User: A phenylalanine sits on a strand at this site of the target, a transposase IS200-like domain-containing protein from Aquirufa. What would a 63-residue minibinder need there?

Target: MNMSDSLIQIYVHAVWTTKNREPFILPELKDPLCKHIQAELEKMNCQLIIINSMPNRIHCLFSICSTKSISFIIKQIKGSSSRYINLQYSPPNKLEWQIGYAAFSVSKLALNKVYEYIKFQHDIHGFKSMDNK

Starting design: NEDEDDLLGDYNMILDVEGKEYIVEARNKSFKDIEVEIEEGLSAEEKEAILKLLKSLDFKAIQ

A model of the two together, with the target as the first chain:
């Protein structure tokens, strides 16, 4: 009975990096990586709100409507995403995640600020990109 | 444009450090400064591993 007849609004901001912070996430891998993570979250009854991928780091904000633990969800998306990228794209440097992550609960009132924080990670890394259409 | 906002105030975060989970307190002084408090009861090895993870994620540690 984990359907919408129970109103569950739990939001999580998760952060993890590549092994040794190596820049394994090439620009062409960004979209397929983020799309894969979204699909994996949806399989677990979670909904991606925003994701931003830097060359060595992922910031992800998602909602949970599941009884699965936060640790299970994050380990699942990390594990499946590295396997997917490596098998599908065979990058010259194999994508490996560092062991570990940070996860924060986010109140509904804080969602917009966390969303903007994640969106502007490009600015921290260099300059803002206007890549939406 | 906001300097400090209670919307990102104090909260707990879960750190997974080499398969072991820690619950730590985090404080947000601004969007670019999130401070994490490390408990004194942890071993030196545990503190070092936590500090390494926090630094790799661009978080500040206090204590």
């Amino acid at each position: 009975m984990n359907m919408s007849d129970s109103l569950i609004q739990i939001y999580v901001h998760a952060v993890w990096t590549t092994k040794n912070r190596e820049p394994f996430i090439l620009p062409e891998l960004k979209d397929p990586l983020c799309k894969h993570i979204q699909a994996e979250l949806e399989k677990m009854n979670c909904q991606l709100i925003i994701i931003n991928s830097m060359p060595n780091r992922i910031h992800c904000l998602f909602s949970i409507c599941s009884t699965k633990s936060i640790s299970f969800i994050i380990k699942q998306i990390k594990g499946s995403s590295s396997r997917y990228i490596n098998l599908q794209y065979s990058p010259p440097n194999k994508l490996e995640w560092q062991i570990g992550y940070a996860a924060f609960s986010v109140s509904k009132l804080a969602l917009n600020k966390v969303y903007e924080y994640i969106k502007f990670q490009h600015d921290i890394h260099g300059f803002k990109s206007m890549d939406n259409k | 444009n906001e300097d400090e906002d209670d919307l990102l105030g104090d909260y707990n975060m879960i750190l997974d450090v080499e398969g072991k989970e820690y619950i730590v307190e985090a404080r947000n002084k601004s969007f670019k400064d999130i401070e994490v408090e490390i408990e004194e009861g942890l071993s030196a090895e545990e503190k070092e591993a936590i500090l390494k993870l926090l630094k790799s994620l661009d978080f500040k540690a206090i204590q």

Reply: Structures and outcomes here are computed rather than measured, with each replacement's effect inferred from how a model rates the predicted interface. The starting design, our running best for now, has no reliable placement on the target.

User: What does isoleucine 14 to leucine do in the binder's first strand?

Reply: It is predicted to be neutral. One hydrophobic side chain replaces another of equal size, and the binder still finds no settled position.

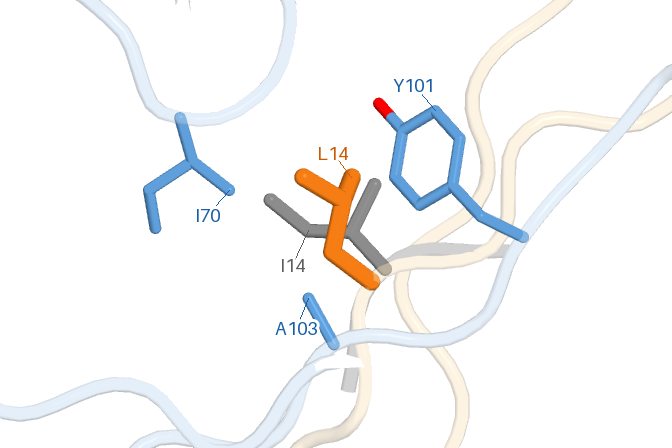
Isoleucine 14 to leucine, with the old side chain gray, the new one orange and target Ile70, Tyr101 and Ala103 blue. In every panel, a dashed line is a polar contact in that particular model; the text follows the consensus of the predictions, so the two can differ.

User: And that replacement together with serine 56 to glutamate, in the helix?

Reply: Predicted binding hardly changes. With the added negative charge, the placement remains uncertain.

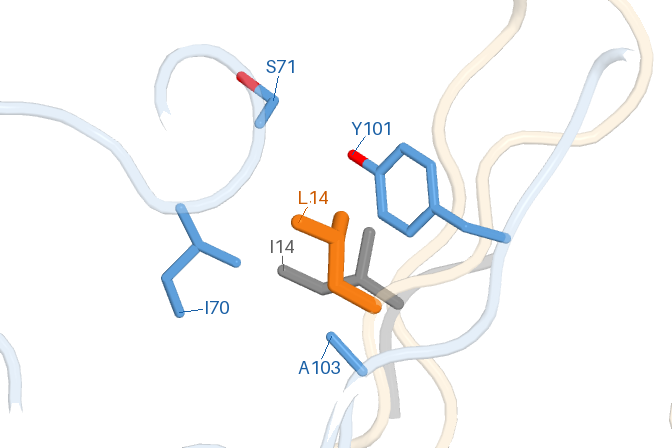
Isoleucine 14 to leucine, with target Ile70, Ser71, Tyr101 and Ala103.

User: What about leucine 7 to methionine and phenylalanine 31 to tryptophan, both in loops?

Reply: This candidate is also predicted to be neutral. Both positions stay hydrophobic, and no dependable interface appears.

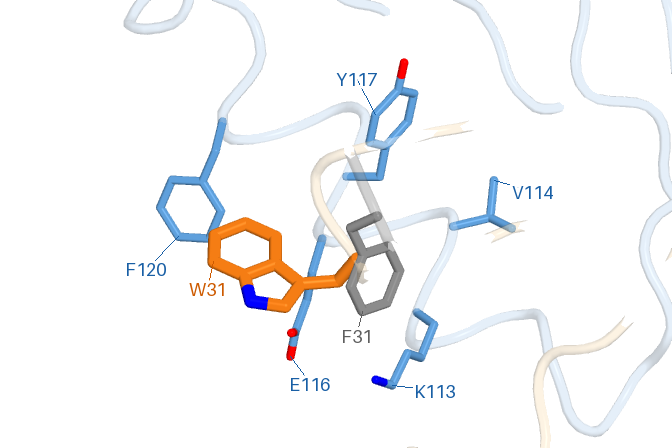
Phenylalanine 31 to tryptophan, with target Lys113, Val114 and Tyr117.

User: Isoleucine 14 to tyrosine, serine 56 to glutamine and, in a loop, aspartate 58 to tyrosine?

Reply: They leave predicted binding about level. The extra aromatic rings do not settle the binder onto the target.

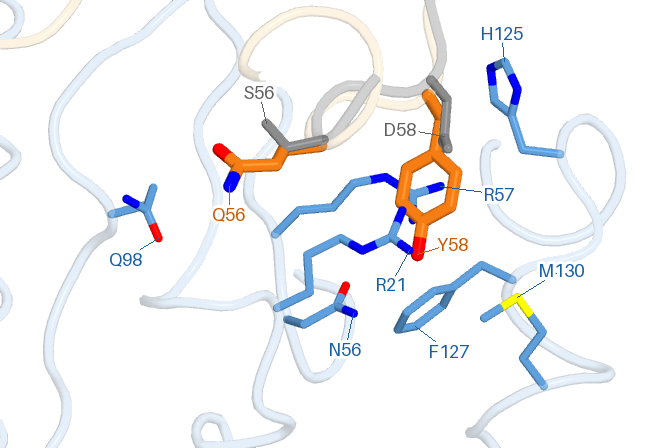
Aspartate 58 to tyrosine and serine 56 to glutamine, with target Arg21, Arg57 and Gln98.

User: How about aspartate 16 to threonine in the first strand, with leucine 57 to isoleucine in the helix?

Reply: The pair is predicted to diminish binding. Isoleucine generally suits helices less well than leucine, but neither design docks clearly enough for contacts to explain the loss.

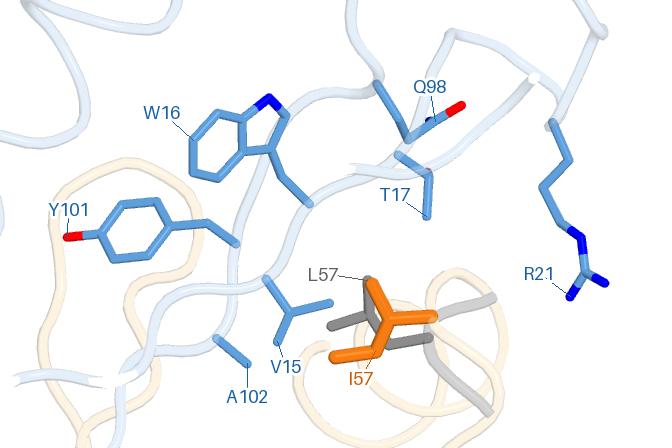
Leucine 57 to isoleucine, with target Val15, Trp16 and Tyr101.

User: Leucine 15 to phenylalanine in the first strand, glycine 19 to methionine in the following loop, and serine 56 to glutamate?

Reply: Together they are predicted to be deleterious. They add bulk and remove a flexible glycine, though with the placement unresolved the cause is unclear.

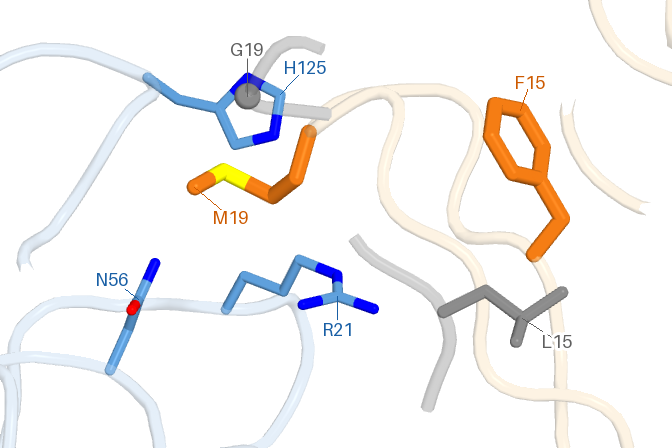
Leucine 15 to phenylalanine and glycine 19 to methionine, with target Arg21, Asn56 and His125, the old binder overlaid on the new pose.

User: What of methionine 13 to serine, in the first strand, with serine 56 to proline?

Reply: This is predicted to diminish binding. Proline may disturb the helix, but there are no trustworthy contacts to interpret.

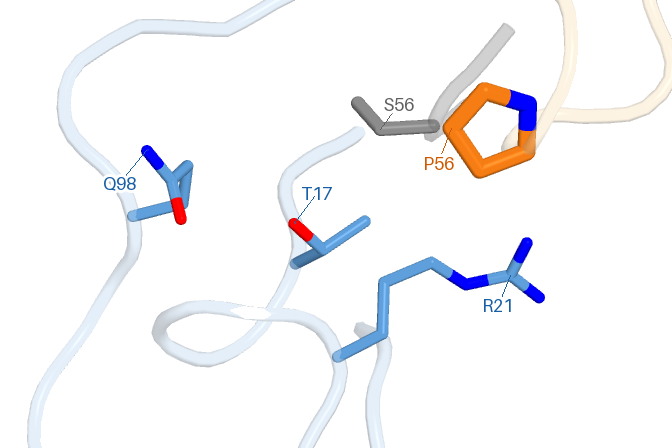
Serine 56 to proline, with target Thr17, Arg21 and Gln98.

User: And methionine 13 to alanine with serine 56 to glutamate?

Reply: This candidate is predicted to boost binding and becomes the running best. The binder now takes a defined position, its Ala13 resting against target Phe104 and its Glu56 grazing target Thr17 and Arg21. A small nonpolar side chain may let the strand approach the ring, while glutamate complements arginine's charge. Glu56 brought no gain in earlier combinations, which hints at a role for alanine, but neither replacement is isolated.

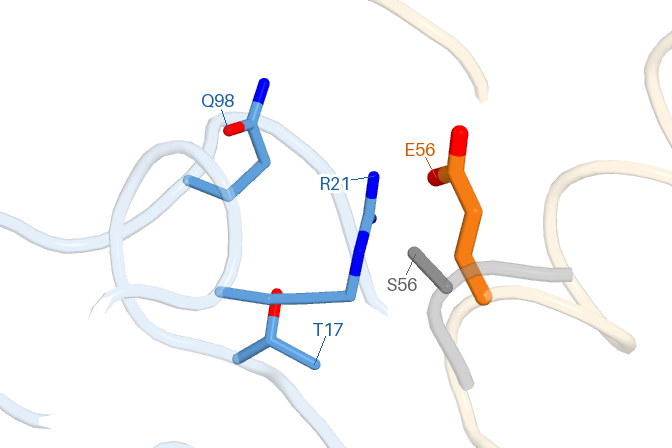
Serine 56 to glutamate, with target Thr17, Arg21 and Gln98.

User: From there, glycine 9 to valine in the first strand, asparagine 28 to glutamine in the second, and phenylalanine 31 to arginine?

Reply: The set is predicted to be beneficial, and all three carry forward. Binder positions 9 and 28 had no consistent partner; now Val9 leans on target Lys113 and Gln28 brushes target Tyr117. Binder position 31 trades packing against target Lys113 for a glancing touch on Tyr117, and binder Tyr11 gains target Val114. Broader coverage of this target helix may explain the gain, with no single replacement taking credit.

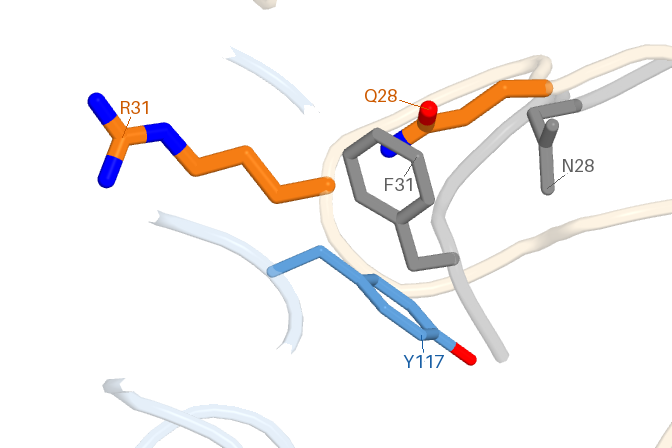
Phenylalanine 31 to arginine and asparagine 28 to glutamine, with target Tyr117, the old binder overlaid on the new pose.

User: What happens with isoleucine 14 to leucine and aspartate 16 to asparagine?

Reply: The predicted effect is neutral, so neither is kept. Binder position 16 loses its salt bridge to target Lys75 but still lies against target Gly100 and Tyr101. Backbone hydrogen bonds persist from binder position 14 to target Ala103 and from 16 to target Tyr101, suggesting that strand pairing matters more than that charge pair.

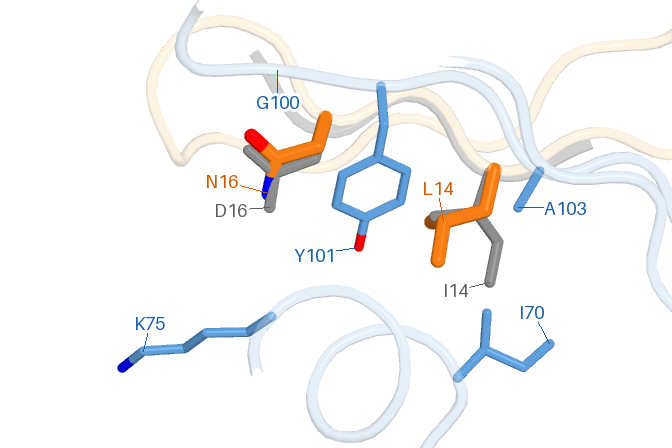
Aspartate 16 to asparagine and isoleucine 14 to leucine, with target Lys75, Tyr101 and Ala103.

User: Tyrosine 11 to methionine alone, in the first strand?

Reply: It is predicted to boost binding and joins the running best. Tyrosine touched target Phe104 and Val114, whereas methionine keeps only Phe104. Target Lys113 loses its packing with binder Val9 but gains a hydrogen bond to the backbone of binder Leu7. A flexible hydrophobic chain plausibly fits beside Phe104 better than a rigid ring.

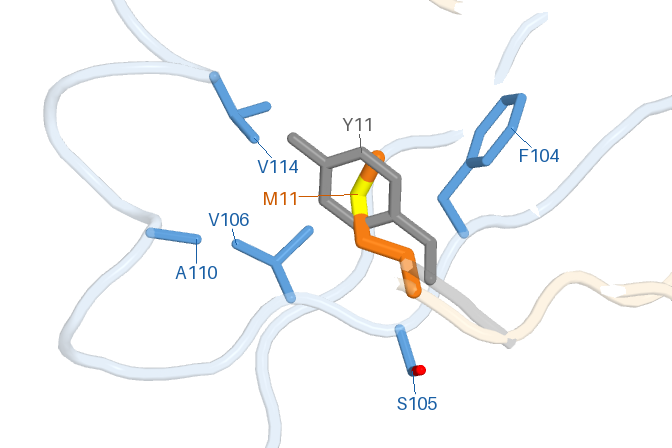
Tyrosine 11 to methionine, with target Phe104, Ala110 and Val114.

User: Valine 9 to alanine with glutamate 56 to tyrosine?

Reply: These are predicted to diminish binding sharply, and the binder loses its defined position. In the running best, Val9 meets target Ala110 and the Glu56 backbone hydrogen-bonds to target Arg21. Trimming the hydrophobic contact or putting a bulky, uncharged ring near the arginine could each be responsible.

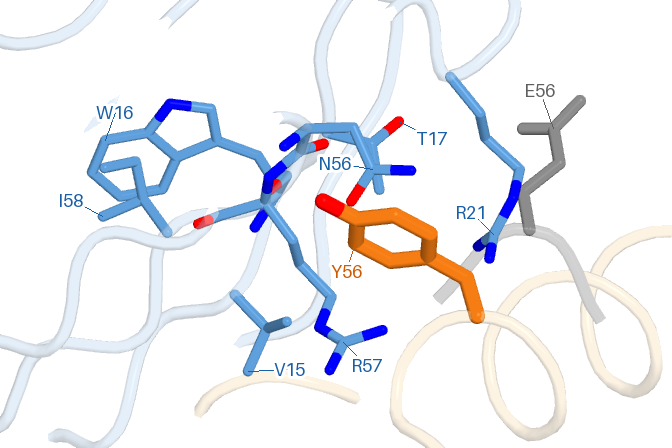
Glutamate 56 to tyrosine, with target Thr17, Arg21 and Arg57, the candidate overlaid on the earlier pose.

User: What does aspartate 58 to arginine do?

Reply: It is predicted to be neutral and is not kept. Aspartate formed salt bridges with target Arg21 and Arg57; arginine still lies against Arg57 but brings like charges together. The backbone bond from binder Glu56 to target Arg21 also disappears. These contacts suggest a penalty, so they do not explain the outcome.

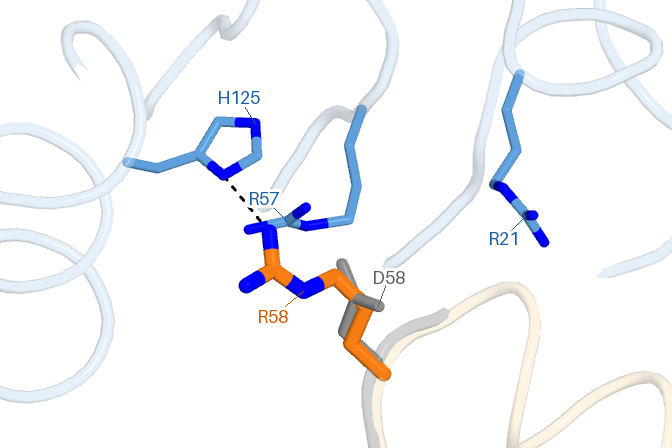
Aspartate 58 to arginine, with target Arg21, Arg57 and His125.

User: Asparagine 12 to alanine in the first strand, and glutamate 18 to tyrosine in the next loop?

Reply: The prediction is strongly deleterious, with no reliable docking left. Binder Asn12 made backbone hydrogen bonds with target Ser105, and binder Glu18 rested on target Ile99. Alanine can make the same backbone bonds, so any harm from it is probably indirect, and the tyrosine could equally be the cause.

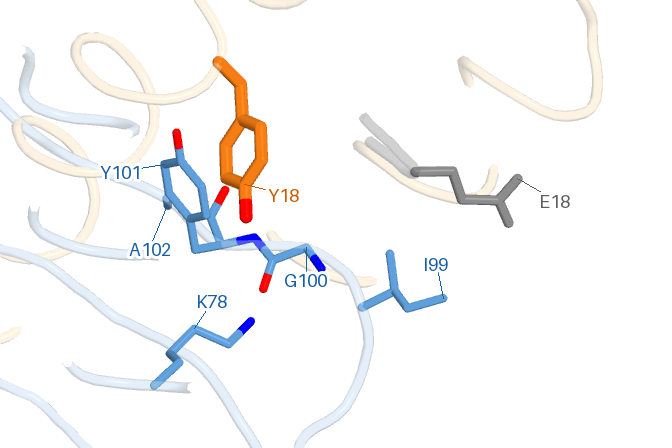
Glutamate 18 to tyrosine, with target Lys78, Ile99 and Gly100, the candidate overlaid on the earlier pose.

User: In the loops, leucine 7 to tryptophan, lysine 32 to valine and aspartate 58 to tryptophan?

Reply: Predicted binding diminishes greatly, and the binder shifts. Its Trp58 lies against target Phe104 and Tyr117, giving up aspartate's salt bridges. Binder position 7 loses its backbone bond and only skims target Lys113, while position 32 loses its faint touch on target Tyr117. Binder Ile14 and Glu21 pick up target Ile70 and Ser71, but binder Gln28 and Arg31 release target Lys113 and Glu116. The large rings may push the binder into a poorer arrangement.

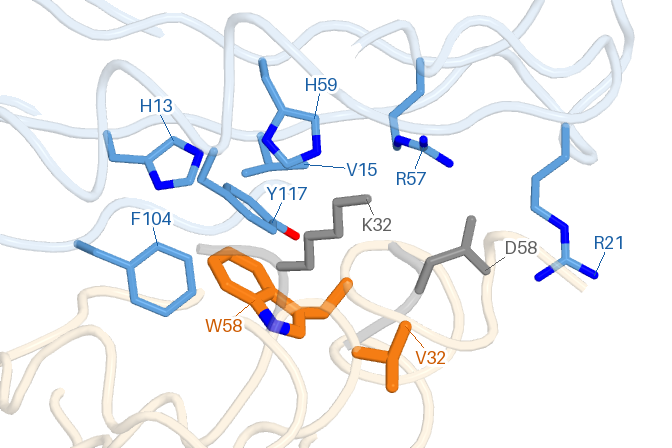
Aspartate 58 to tryptophan and lysine 32 to valine, with target Arg21, Arg57, Phe104 and Tyr117.

User: Alanine 13 to leucine by itself?

Reply: That is predicted to be strongly deleterious. Alanine sat against target Phe104, and with leucine the binder has no clear placement. There seems to be room for little more than a methyl group, which also fits the unsettled candidates carrying methionine here.

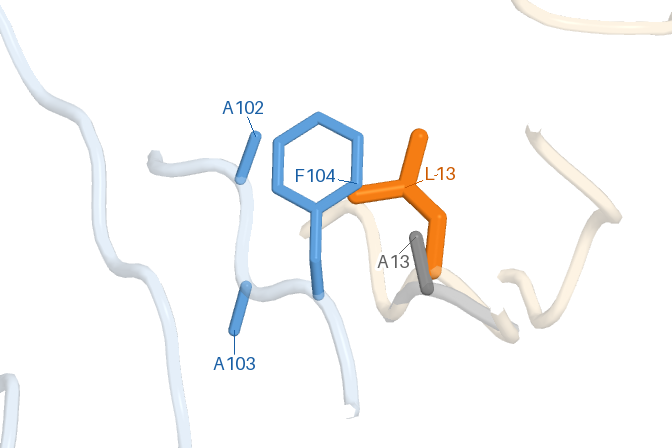
Alanine 13 to leucine, with target Ala102, Ala103 and Phe104.

User: Leucine 7 to isoleucine, with glutamate 25 to lysine in the second strand?

Reply: The pair is predicted to be beneficial and enters the running best. Binder position 7 exchanges its backbone bond to target Lys113 for a light touch, and binder position 25 has no lasting target contact before or after. The contacts do not account for this gain.

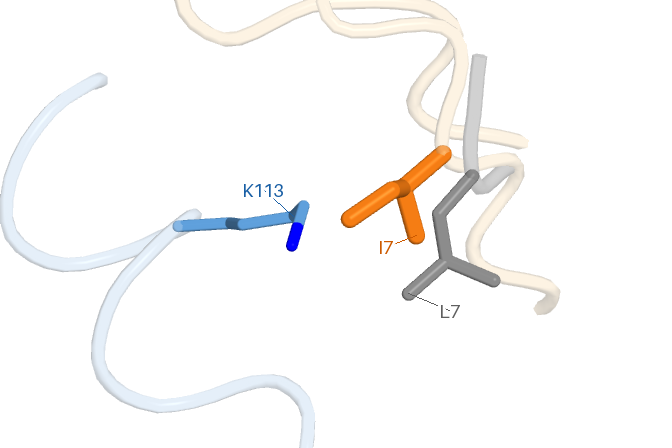
Leucine 7 to isoleucine, with target Lys113.

User: Methionine 11 to tyrosine with asparagine 12 to histidine?

Reply: This candidate is predicted to diminish binding. Binder His12 preserves the backbone bonds to target Ser105, but binder position 11 leaves target Phe104 for Val106 and Val114, and binder Glu18 loses target Ile99. That agrees with the earlier preference for methionine, although histidine may contribute.

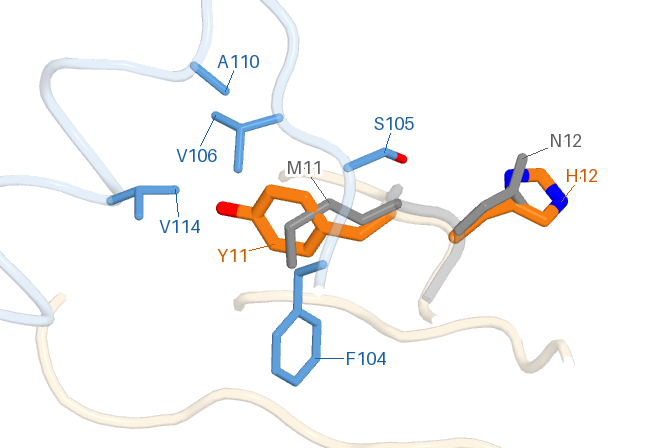
Methionine 11 to tyrosine and asparagine 12 to histidine, with target Phe104, Ser105, Val106 and Val114.

User: And alanine 26 to leucine, in the second strand?

Reply: It is predicted to diminish binding severely. Leucine touches target Phe104 as alanine did, but binder Val36 loses that ring and binder Glu18 loses target Ile99. The larger side chain probably props the surfaces apart.

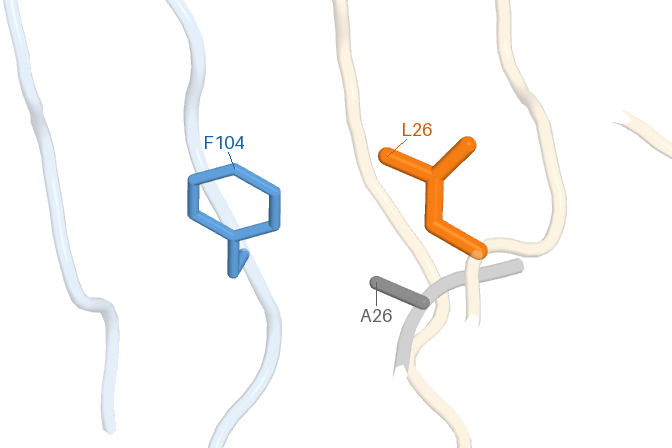
Alanine 26 to leucine, with target Phe104.

User: Which design comes out best overall?

Reply: It carries leucine 7 to isoleucine, glycine 9 to valine, tyrosine 11 to methionine, methionine 13 to alanine, glutamate 25 to lysine, asparagine 28 to glutamine, phenylalanine 31 to arginine and serine 56 to glutamate. Its interface is confidently modelled, and its predicted binding is far better than the starting design's.

Final design: NEDEDDILVDMNAILDVEGKEYIVKARQKSRKDIEVEIEEGLSAEEKEAILKLLKELDFKAIQ

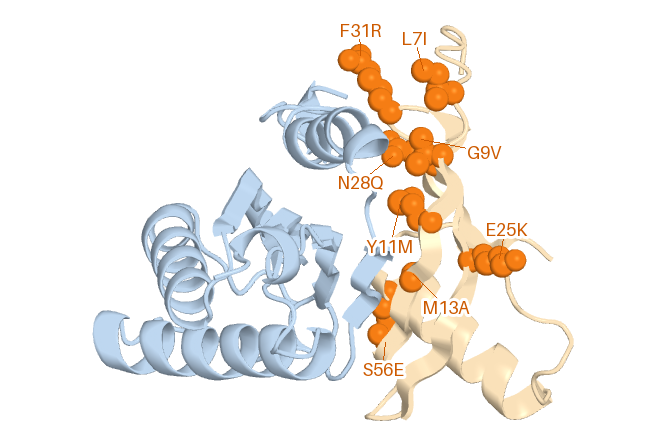
The final complex, with the target pale blue, the binder pale orange and side chains that differ from the start as orange spheres.

User: So what does this target want from a binder?

Reply: The predictions favor a strand that pairs with the target's own, joining the backbones of binder Asn12, Ile14 and Asp16 to target Ser105, Ala103 and Tyr101. They also favor a close hydrophobic fit around target Phe104, built from small alanines at binder positions 13 and 26, flexible methionine at 11, and Ile34, Val36 and Phe59, though these last three are never varied.

On one flank, the binder's nonpolar Val9 meets target Ala110, and its polar Gln28 hydrogen-bonds to the backbone of target Lys113. On the other, binder Leu57 covers the patch around target Val15, Trp16 and Tyr101. The binder's acidic Glu56 and Asp58 lie by the target's arginines, although reversing the charge at 58 is tolerated.

The clearest thing to avoid is bulk at binder positions 13 and 26, where leucine alone is predicted to be very costly. Tyrosine at 11 is also disfavored. Large aromatics at 7, 18, 56 and 58 deserve caution, but their predicted losses come only in combination with other replacements.